Engineer: The target is an Fe-S oxidoreductase from unclassified Thermoplasmatales: MNVKIIKSLKKIYISIPSFNCQNCHQCCGPIIWFEPEEILIKDYLIKKKINRIIWTKEEFKHNKMRCPYIINDKCIIYPVRPIVCRLQGNISDLKCKLSTNCKLMSQNELNFIREEFIKLIKQTNGINILYSTYKPEYESVP

The starting design is a 92-residue minibinder: MILEKIKKIFEKVDKIKLGKKEDVLDYEDADAEELERVFRSQYIIAILVFPDLEKVLKKLKEYVLNDIYSLSDEEVDELEEEADEIEDFYFQ

Modelled complex:
Amino acid sequence: MNVKIIKSLKKIYISIPSFNCQNCHQCCGPIIWFEPEEILIKDYLIKKKINRIIWTKEEFKHNKMRCPYIINDKCIIYPVRPIVCRLQGNISDLKCKLSTNCKLMSQNELNFIREEFIKLIKQTNGINILYSTYKPEYESVP
Amino acid sequence: MILEKIKKIFEKVDKIKLGKKEDVLDYEDADAEELERVFRSQYIIAILVFPDLEKVLKKLKEYVLNDIYSLSDEEVDELEEEADEIEDFYFQ
């Protein structure tokens, strides 16, 4: 099951345009992800011997709401970053301020990714279970 | 005054996503850069899985991303009311 879920998630990720990120981290904040992403992230953390980081409200407040996985100005989980981090800069509503790459996703492409991602979530623990950098696992409002 | 209302809306969005008030991040001292950083993550999650929140966040987009003064007090009050209605629907 996990191998099939990871394969499907990577297909979704490949369909998202990439651009040359300048590592300014203006969009790297508190992040939320779902079980498909968690399977990939957990495996990566174990293999790389990276400790899971969970920050308190005070830690986020004192660190300008930045993502705790930004270490020495680099995202140490970049290869397995969740879908929210991959969509930054690729939709017209959230253009990257530093990258001028003009290849933005169409609404149809975004709708397709949304549909495939929801389908994938339903093959796991469903849309109501979330993970984040400030709480290891929680149930969202239904 | 408008900024403080915007921060309250951010707290309500967090509560709807997280299910509990105690898990809401603290925006009391947040500046515009910090709010934009949080907004970008909230917007993406909303367009993916929280359609009711997408409407609130679309109205906030120009204020948070471009022009901190683009919304009137009346517009912000309407957004706060809309967020309250969504919150009430989920938490009854």
């Amino acid at each position: 099951m996990n191998v099939k879920i990871i394969k499907s998630l990577k297909k979704i990720y490949i369909s998202i345009p990439s651009f040359n990120c300048q590592n300014c981290h203006q969009c790297c904040g508190p992040i939320i992800w779902f079980e498909p992403e968690e399977i990939l992230i957990k495996d990566y953390l174990i293999k790389k011997k990276i400790n899971r980081i969970i920050w308190t409200k005070e830690e986020f407040k004192h660190n300008k709401m930045r993502c705790p996985y930004i270490i020495n100005d680099k995202c140490i989980i970049y290869p397995v970053r969740p879908i929210v981090c991959r969509l930054q800069g690729n939709i017209s509503d959230l253009k990257c301020k530093l990258s001028t790459n003009c290849k933005l996703m169409s609404q149809n492409e975004l709708n397709f990714i949304r549909e495939e991602f929801i389908k994938l979530i339903k093959q796991t623990n469903g849309i109501n279970i979330l993970y984040s950098t400030y709480k290891p696992e929680y149930e969202s409002v239904p | 005054m408008i900024l403080e209302k915007i921060k309250k809306i951010f707290e309500k969005v967090d509560k709807i996503k997280l299910g509990k008030k105690e898990d809401v991040l603290d925006y009391e001292d947040a500046d515009a850069e910090e709010l934009e950083r949080v907004f970008r993550s909230q917007y993406i999650i909303a367009i993916l899985v929280f359609p009711d929140l997408e409407k609130v966040l679309k109205k906030l987009k120009e204020y948070v991303l471009n022009d901190i003064y683009s919304l009137s007090d009346e517009e912000v009050d309407e957004l706060e009311e809309e967020a309250d209605e969504i919150e009430d629907f989920y938490f009854q």

How does it sit?

Analyst: All structures and outcomes here are computed predictions of the interface, not measurements. The binder's helix 2 lies across the target, with Arg37, Arg40 and Ser41 hydrogen-bonding to the backbone of target loops. Its Ile44 and Leu48 cover a hydrophobic patch around target Val84, Leu87 and Phe117. Helix 1 and the following loop reach target Tyr134, while helix 3 meets target Asp93.

Engineer: If the binder's p.Phe91Leu variant were made, would it lose grip on the target?

Analyst: No, its predicted grip stays about the same. Neither side chain makes lasting target contact from this helix 4 position. The starting design remains the baseline.

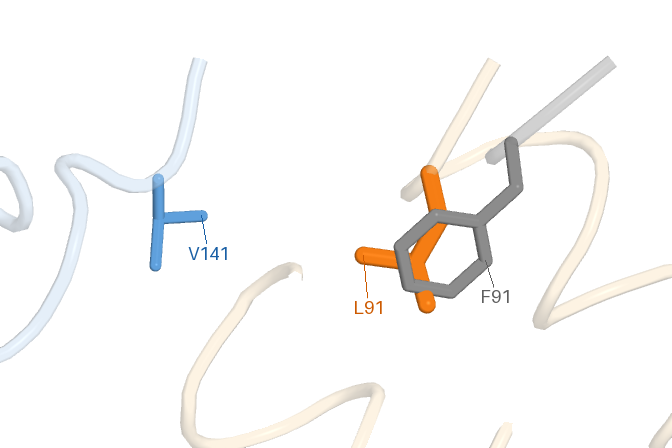
Binder p.Phe91Leu is shown with target Val141, with the old side chain gray, the new one orange and target residues blue. Here and below, any dashes link polar atoms that lie close in one sampled model; only those that persist from model to model count as bonds in the text.

Engineer: Give me a call on p.Asp23Ala, p.Arg40Pro and p.Phe50Leu: keep, cut, or indifferent?

Analyst: Cut; predicted binding worsens greatly, with no reliable pose. In the baseline, Asp23 pairs with target Lys135, Arg40 bonds to the backbone of target Leu94 and Lys95, and Phe50 is peripheral. Proline cannot supply those bonds and may distort helix 2.

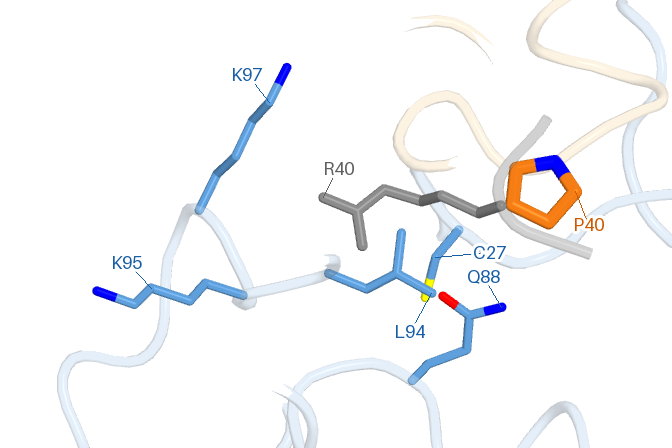
Binder p.Arg40Pro is overlaid on the baseline pose, with target Cys27, Leu94 and Lys95.

Engineer: Determine whether binding rises after p.Leu25Phe, p.Arg37Trp and p.Leu65Tyr.

Analyst: No, predicted binding falls sharply, and the pose shifts. Trp37 still lies against the target but lacks arginine's bonds to the backbone of target His25 and Lys64. Phe25 leaves target Pro30 and Phe60, while Tyr65 meets target Leu94. Added bulk may be a poor substitute for specific bonds.

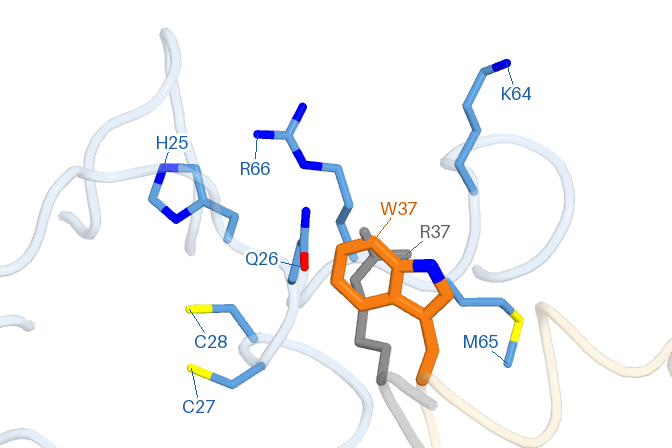
Binder p.Arg37Trp is shown with target His25, Lys64 and Arg66.

Engineer: Would a variant with p.Leu25Ala, p.Leu48Asn and p.Tyr90Asp lose grip?

Analyst: Yes, its modelled grip loosens greatly, and its placement is uncertain. Baseline Leu25 rests on target Pro30 and Phe60, Leu48 on target Leu87 and Phe117, and Tyr90 on the target's tail. Small or polar replacements probably give up that hydrophobic packing.

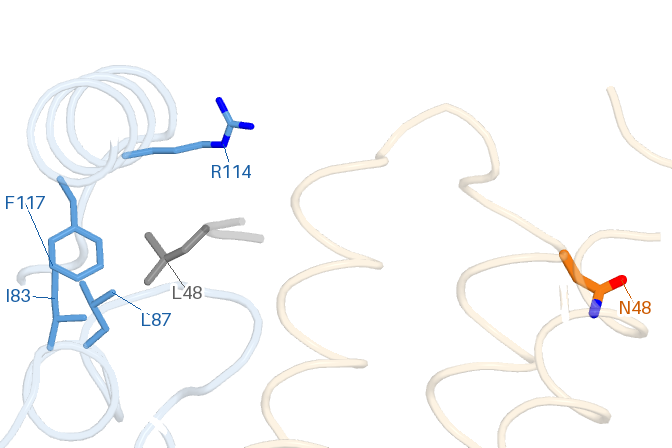
Binder p.Leu48Asn is overlaid on the baseline pose, with target Leu87, Arg114 and Phe117.

Engineer: Keep, cut, or indifferent on p.Leu18Glu, p.Arg40Ala and p.Lys61Leu?

Analyst: Cut; computed binding is far worse, without a dependable pose. Alanine cannot make Arg40's side-chain bonds, leucine cannot form a salt bridge with target Asp93, and glutamate puts charge where Leu18 meets target Tyr134 and Tyr138. Any could contribute.

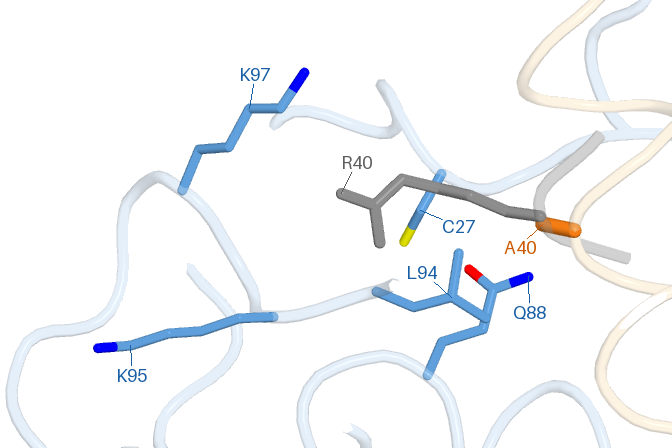
Binder p.Arg40Ala is shown with target Cys27, Leu94 and Lys95.

Engineer: Does binding rise after p.Tyr43Glu?

Analyst: No, predicted binding stays roughly flat, so the baseline stands. This helix 2 position loses its hydrogen bond to target Asp93 and its packing on target Leu94. Binder Phe39 now meets that leucine and Arg40 bonds to target Gln88, which may compensate.

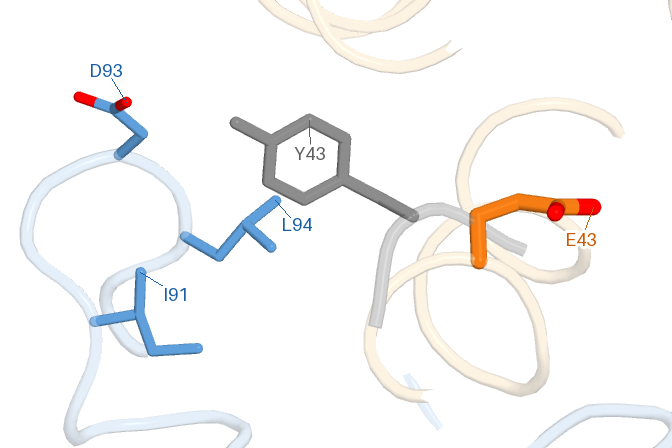
Binder p.Tyr43Glu is shown with target Ile91, Asp93 and Leu94.

Engineer: Would p.Val24Ser, p.Glu33Gln and p.Tyr43Ser loosen the grip?

Analyst: Yes, the expected grip is far weaker, and no trustworthy pose emerges. Baseline Val24 bonds to target Lys57 through its backbone, Glu33 has no stable contact, and Tyr43's contacts appear dispensable in the glutamate variant. The contacts do not explain so large a drop.

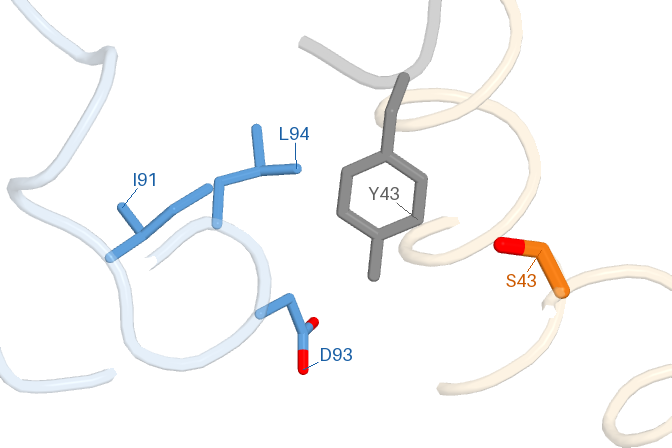
Binder p.Tyr43Ser is overlaid on the baseline pose, with target Asp93 and Leu94.

Engineer: What is your call on p.Leu18Thr, p.Tyr43Phe and p.Ile45Thr?

Analyst: Keep; predicted binding improves, and all three enter the baseline. Thr18 retains target Tyr134 but loses Tyr138, and Thr45 retains target Ile32 but loses Val84. Phe43 rests on target Asp93 and Leu94 without the hydrogen bond. Binder Val24 gains target Tyr134, but contacts mostly shrink, leaving the improvement unexplained.

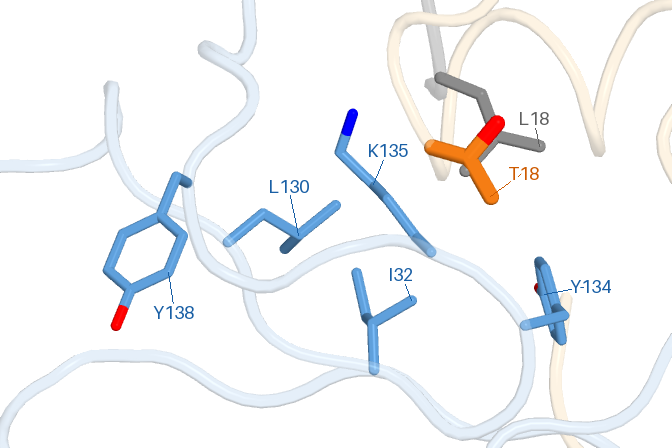
Binder p.Leu18Thr is shown with target Ile32, Tyr134 and Tyr138.

Engineer: Determine whether binding rises after p.Asp23Tyr.

Analyst: No, it falls in the prediction. In this baseline, loop residue Asp23 only grazes target Lys57. Tyrosine spreads over target Leu130, Tyr134, Lys135 and Pro136, while binder Val24 loses target Tyr134. The ring may disturb how the loop sits despite touching more surface.

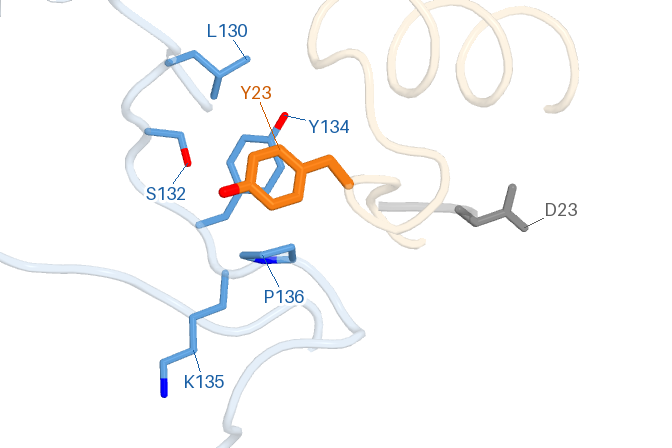
Binder p.Asp23Tyr is shown with target Leu130, Tyr134 and Pro136, the old binder overlaid on the new pose.

Engineer: Would a variant with p.Lys17Leu, p.Glu34Gln and p.Arg37Glu lose grip?

Analyst: Yes, its predicted grip loosens. Leu17 lacks lysine's hydrogen bond to target Tyr134, and Gln34 loses target Met65. Glu37 touches only target Gly29, probably because a carboxylate cannot donate hydrogen bonds to backbone carbonyls as arginine does.

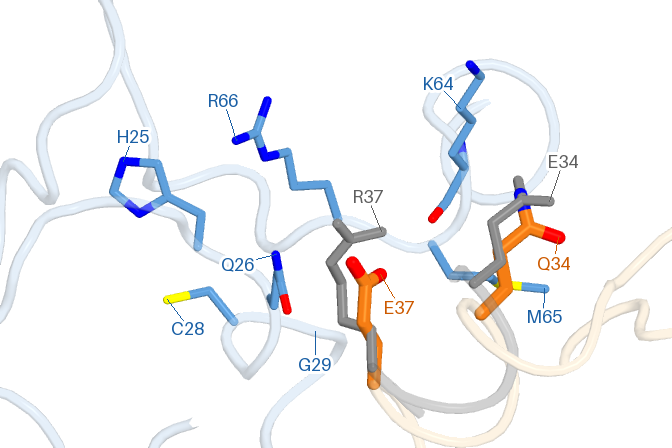
Binder p.Arg37Glu and p.Glu34Gln are shown with target His25, Gly29, Lys64 and Met65.

Engineer: Keep, cut, or indifferent on p.Thr18Ile, p.Glu36Leu and p.Glu54Gln?

Analyst: Cut; modelled binding worsens greatly. Ile18 keeps target Tyr134 and adds Lys135, but the salt bridges from Glu36 to target Lys97 and from Glu54 to target Arg114 disappear. Losing that charge pairing is a plausible cause.

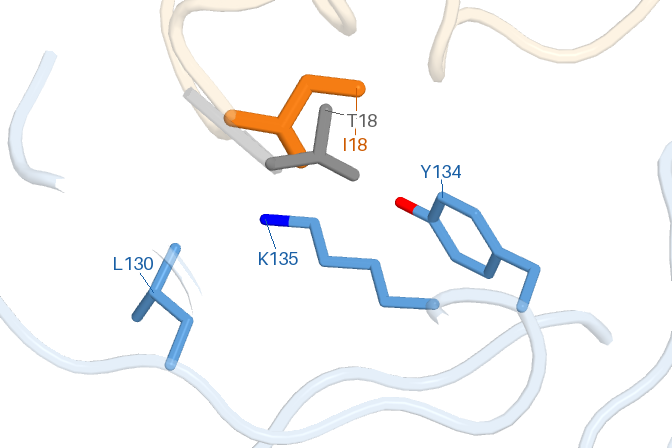
Binder p.Thr18Ile is shown with target Leu130, Tyr134 and Lys135.

Engineer: Does binding rise after p.Gln42His?

Analyst: Yes, predicted binding rises, and His42 joins the baseline. Glutamine at this helix 2 position has no lasting target contact, and histidine only brushes target Tyr134. However, binder Asp14 now packs against that tyrosine and hydrogen-bonds to it, so the benefit may be indirect.

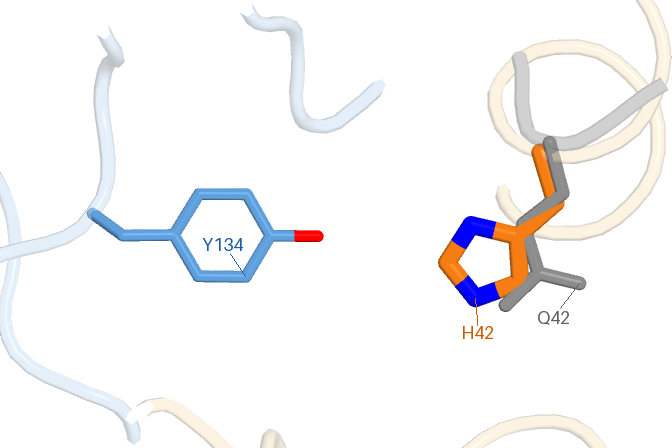
Binder p.Gln42His is shown with target Tyr134.

Engineer: Would p.Ser41Asp, p.Leu48Phe and p.Glu54Val loosen the grip?

Analyst: Yes, the computed grip loosens. Phe48 covers more of the target's hydrophobic patch, adding Leu87, Leu110 and Ile113, and Val54 gives up only a glancing contact. Asp41, though, loses serine's bond to the backbone of target Pro30, which may outweigh the extra packing.

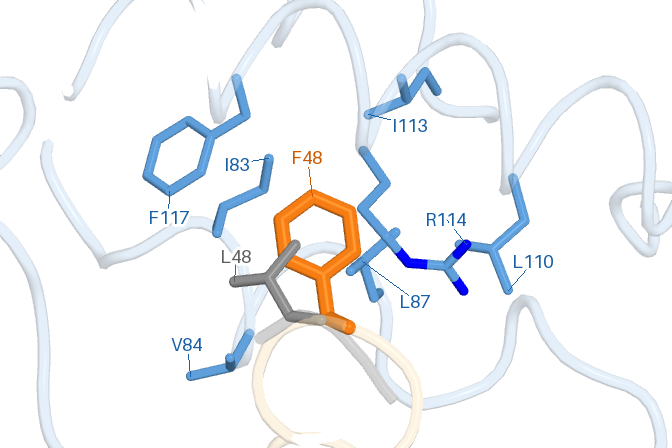
Binder p.Leu48Phe is shown with target Leu87, Leu110, Ile113 and Phe117.

Engineer: Give me a call on p.Lys20Glu, p.Glu36Phe and p.Arg40Asn.

Analyst: Cut; predicted binding is far worse. Binder position 20 stays peripheral, but Phe36 loses the salt bridge to target Lys97. Asn40 bonds to target Cys27 and Gln88, yet seems too short to reach the backbone of target Leu94 and Lys95.

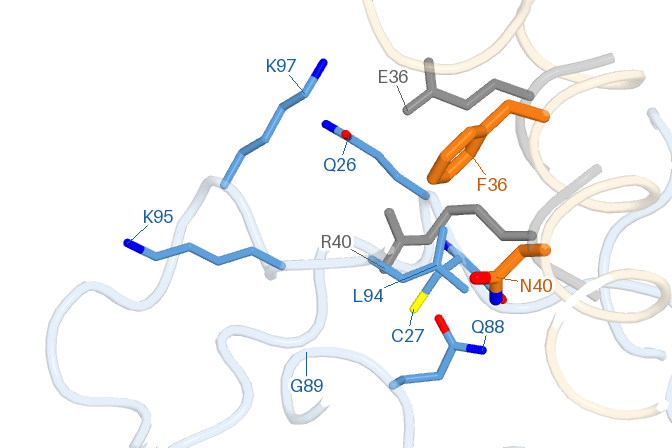
Binder p.Arg40Asn and p.Glu36Phe are shown with target Cys27, Gln88, Leu94 and Lys97.

Engineer: Determine whether binding rises after p.Glu33Ala, p.Ile47Val and p.Lys61Tyr.

Analyst: No, it is expected to fall. Val47 preserves the contacts with target Leu110 and Arg114. Ala33 loses a backbone bond to target Gln26, and Tyr61 trades the salt bridge with target Asp93 for a bond to its backbone. Either polar change could matter.

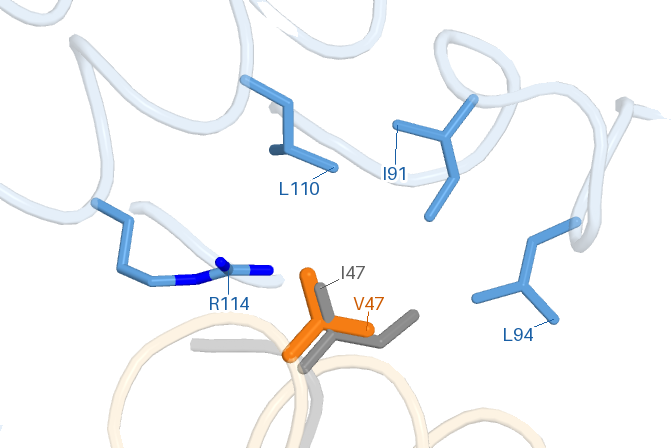
Binder p.Ile47Val is shown with target Leu110 and Arg114.

Engineer: Would a variant with p.Glu36Pro, p.Ile44Val and p.Thr45Glu lose grip?

Analyst: Yes, its predicted grip loosens greatly. Glu45 gains a bond to the backbone of target Ile32, but Val44 loses target Gln88, and Pro36 loses target Gln26 and Lys97. Proline may also strain helix 2.

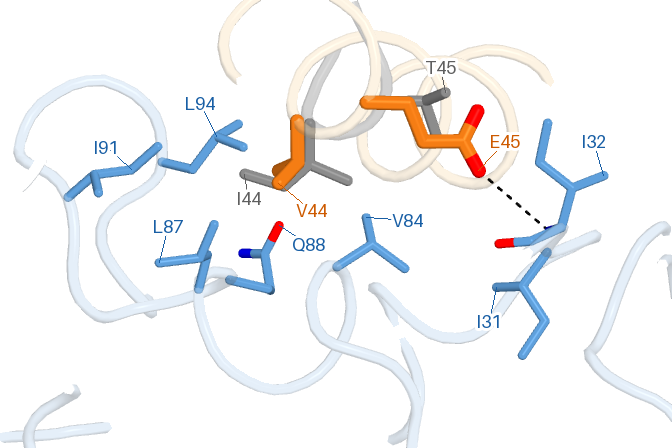
Binder p.Ile44Val and p.Thr45Glu are shown with target Ile32, Val84 and Gln88.

Engineer: Keep, cut, or indifferent on p.Lys17Ala, p.Phe43Leu and p.Lys58Phe?

Analyst: Cut; modelled binding worsens. Ala17 loses target Tyr134 and the bond to target Pro30's backbone. Leu43 no longer reaches target Asp93, and Phe58 cannot form lysine's salt bridge to it. The losses may add up.

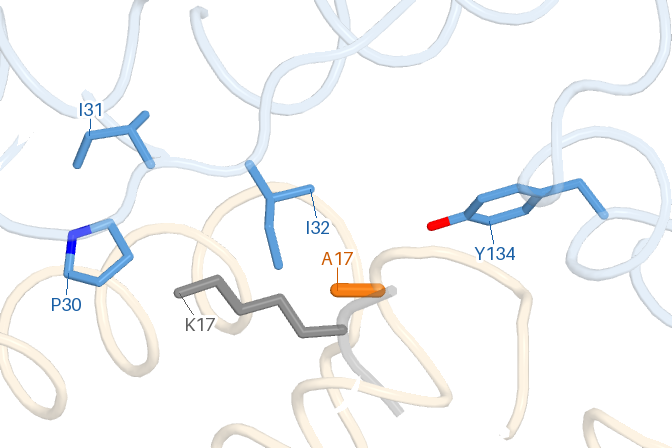
Binder p.Lys17Ala is shown with target Pro30, Ile32 and Tyr134.

Engineer: Which design is best overall?

Analyst: The one carrying p.Leu18Thr, p.Gln42His, p.Tyr43Phe and p.Ile45Thr. Its predicted binding is far better than the starting design's, and its interface is modelled with confidence.

Its sequence is: MILEKIKKIFEKVDKIKTGKKEDVLDYEDADAEELERVFRSHFITAILVFPDLEKVLKKLKEYVLNDIYSLSDEEVDELEEEADEIEDFYFQ

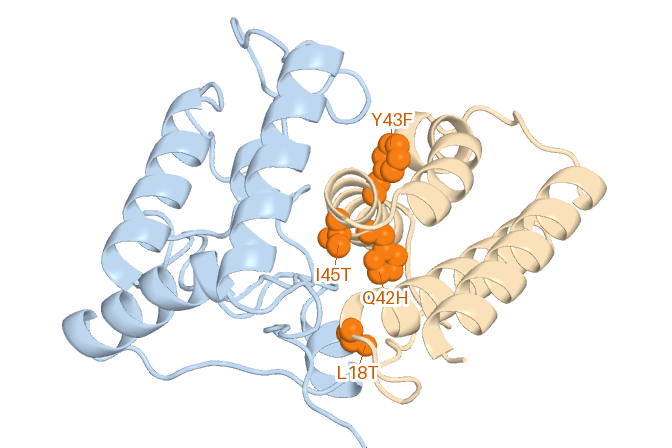
The whole final complex shows the target in pale blue and the binder in pale orange, with side chains that differ from the start as orange spheres.

Engineer: What does this target want from a binder?

Analyst: The predictions favor long hydrogen-bond donors at binder Arg37 and Arg40, and a small one at Ser41, all reaching the backbone of target loops. They favor aliphatic packing from binder Leu25, Ile44, Ile47 and Leu48. Complementary charges flank these, with Glu36 facing target Lys97, and binder Lys58 and Lys61 facing target Asp93. These preferences are inferred from combined mutations, so individual shares are uncertain.

Around target Tyr134, the favored arrangement includes binder Asp14, Lys17, Thr18 and His42. Only His42 shows a predicted gain on its own; Thr18, Phe43 and Thr45 help as a set. Position 43 also tolerates glutamate, and position 91 leucine.

The predictions argue against replacing either arginine, putting proline in helix 2, removing the flanking salt bridges, or placing tyrosine at position 23. A side chain that touches more of this target does not necessarily improve predicted binding.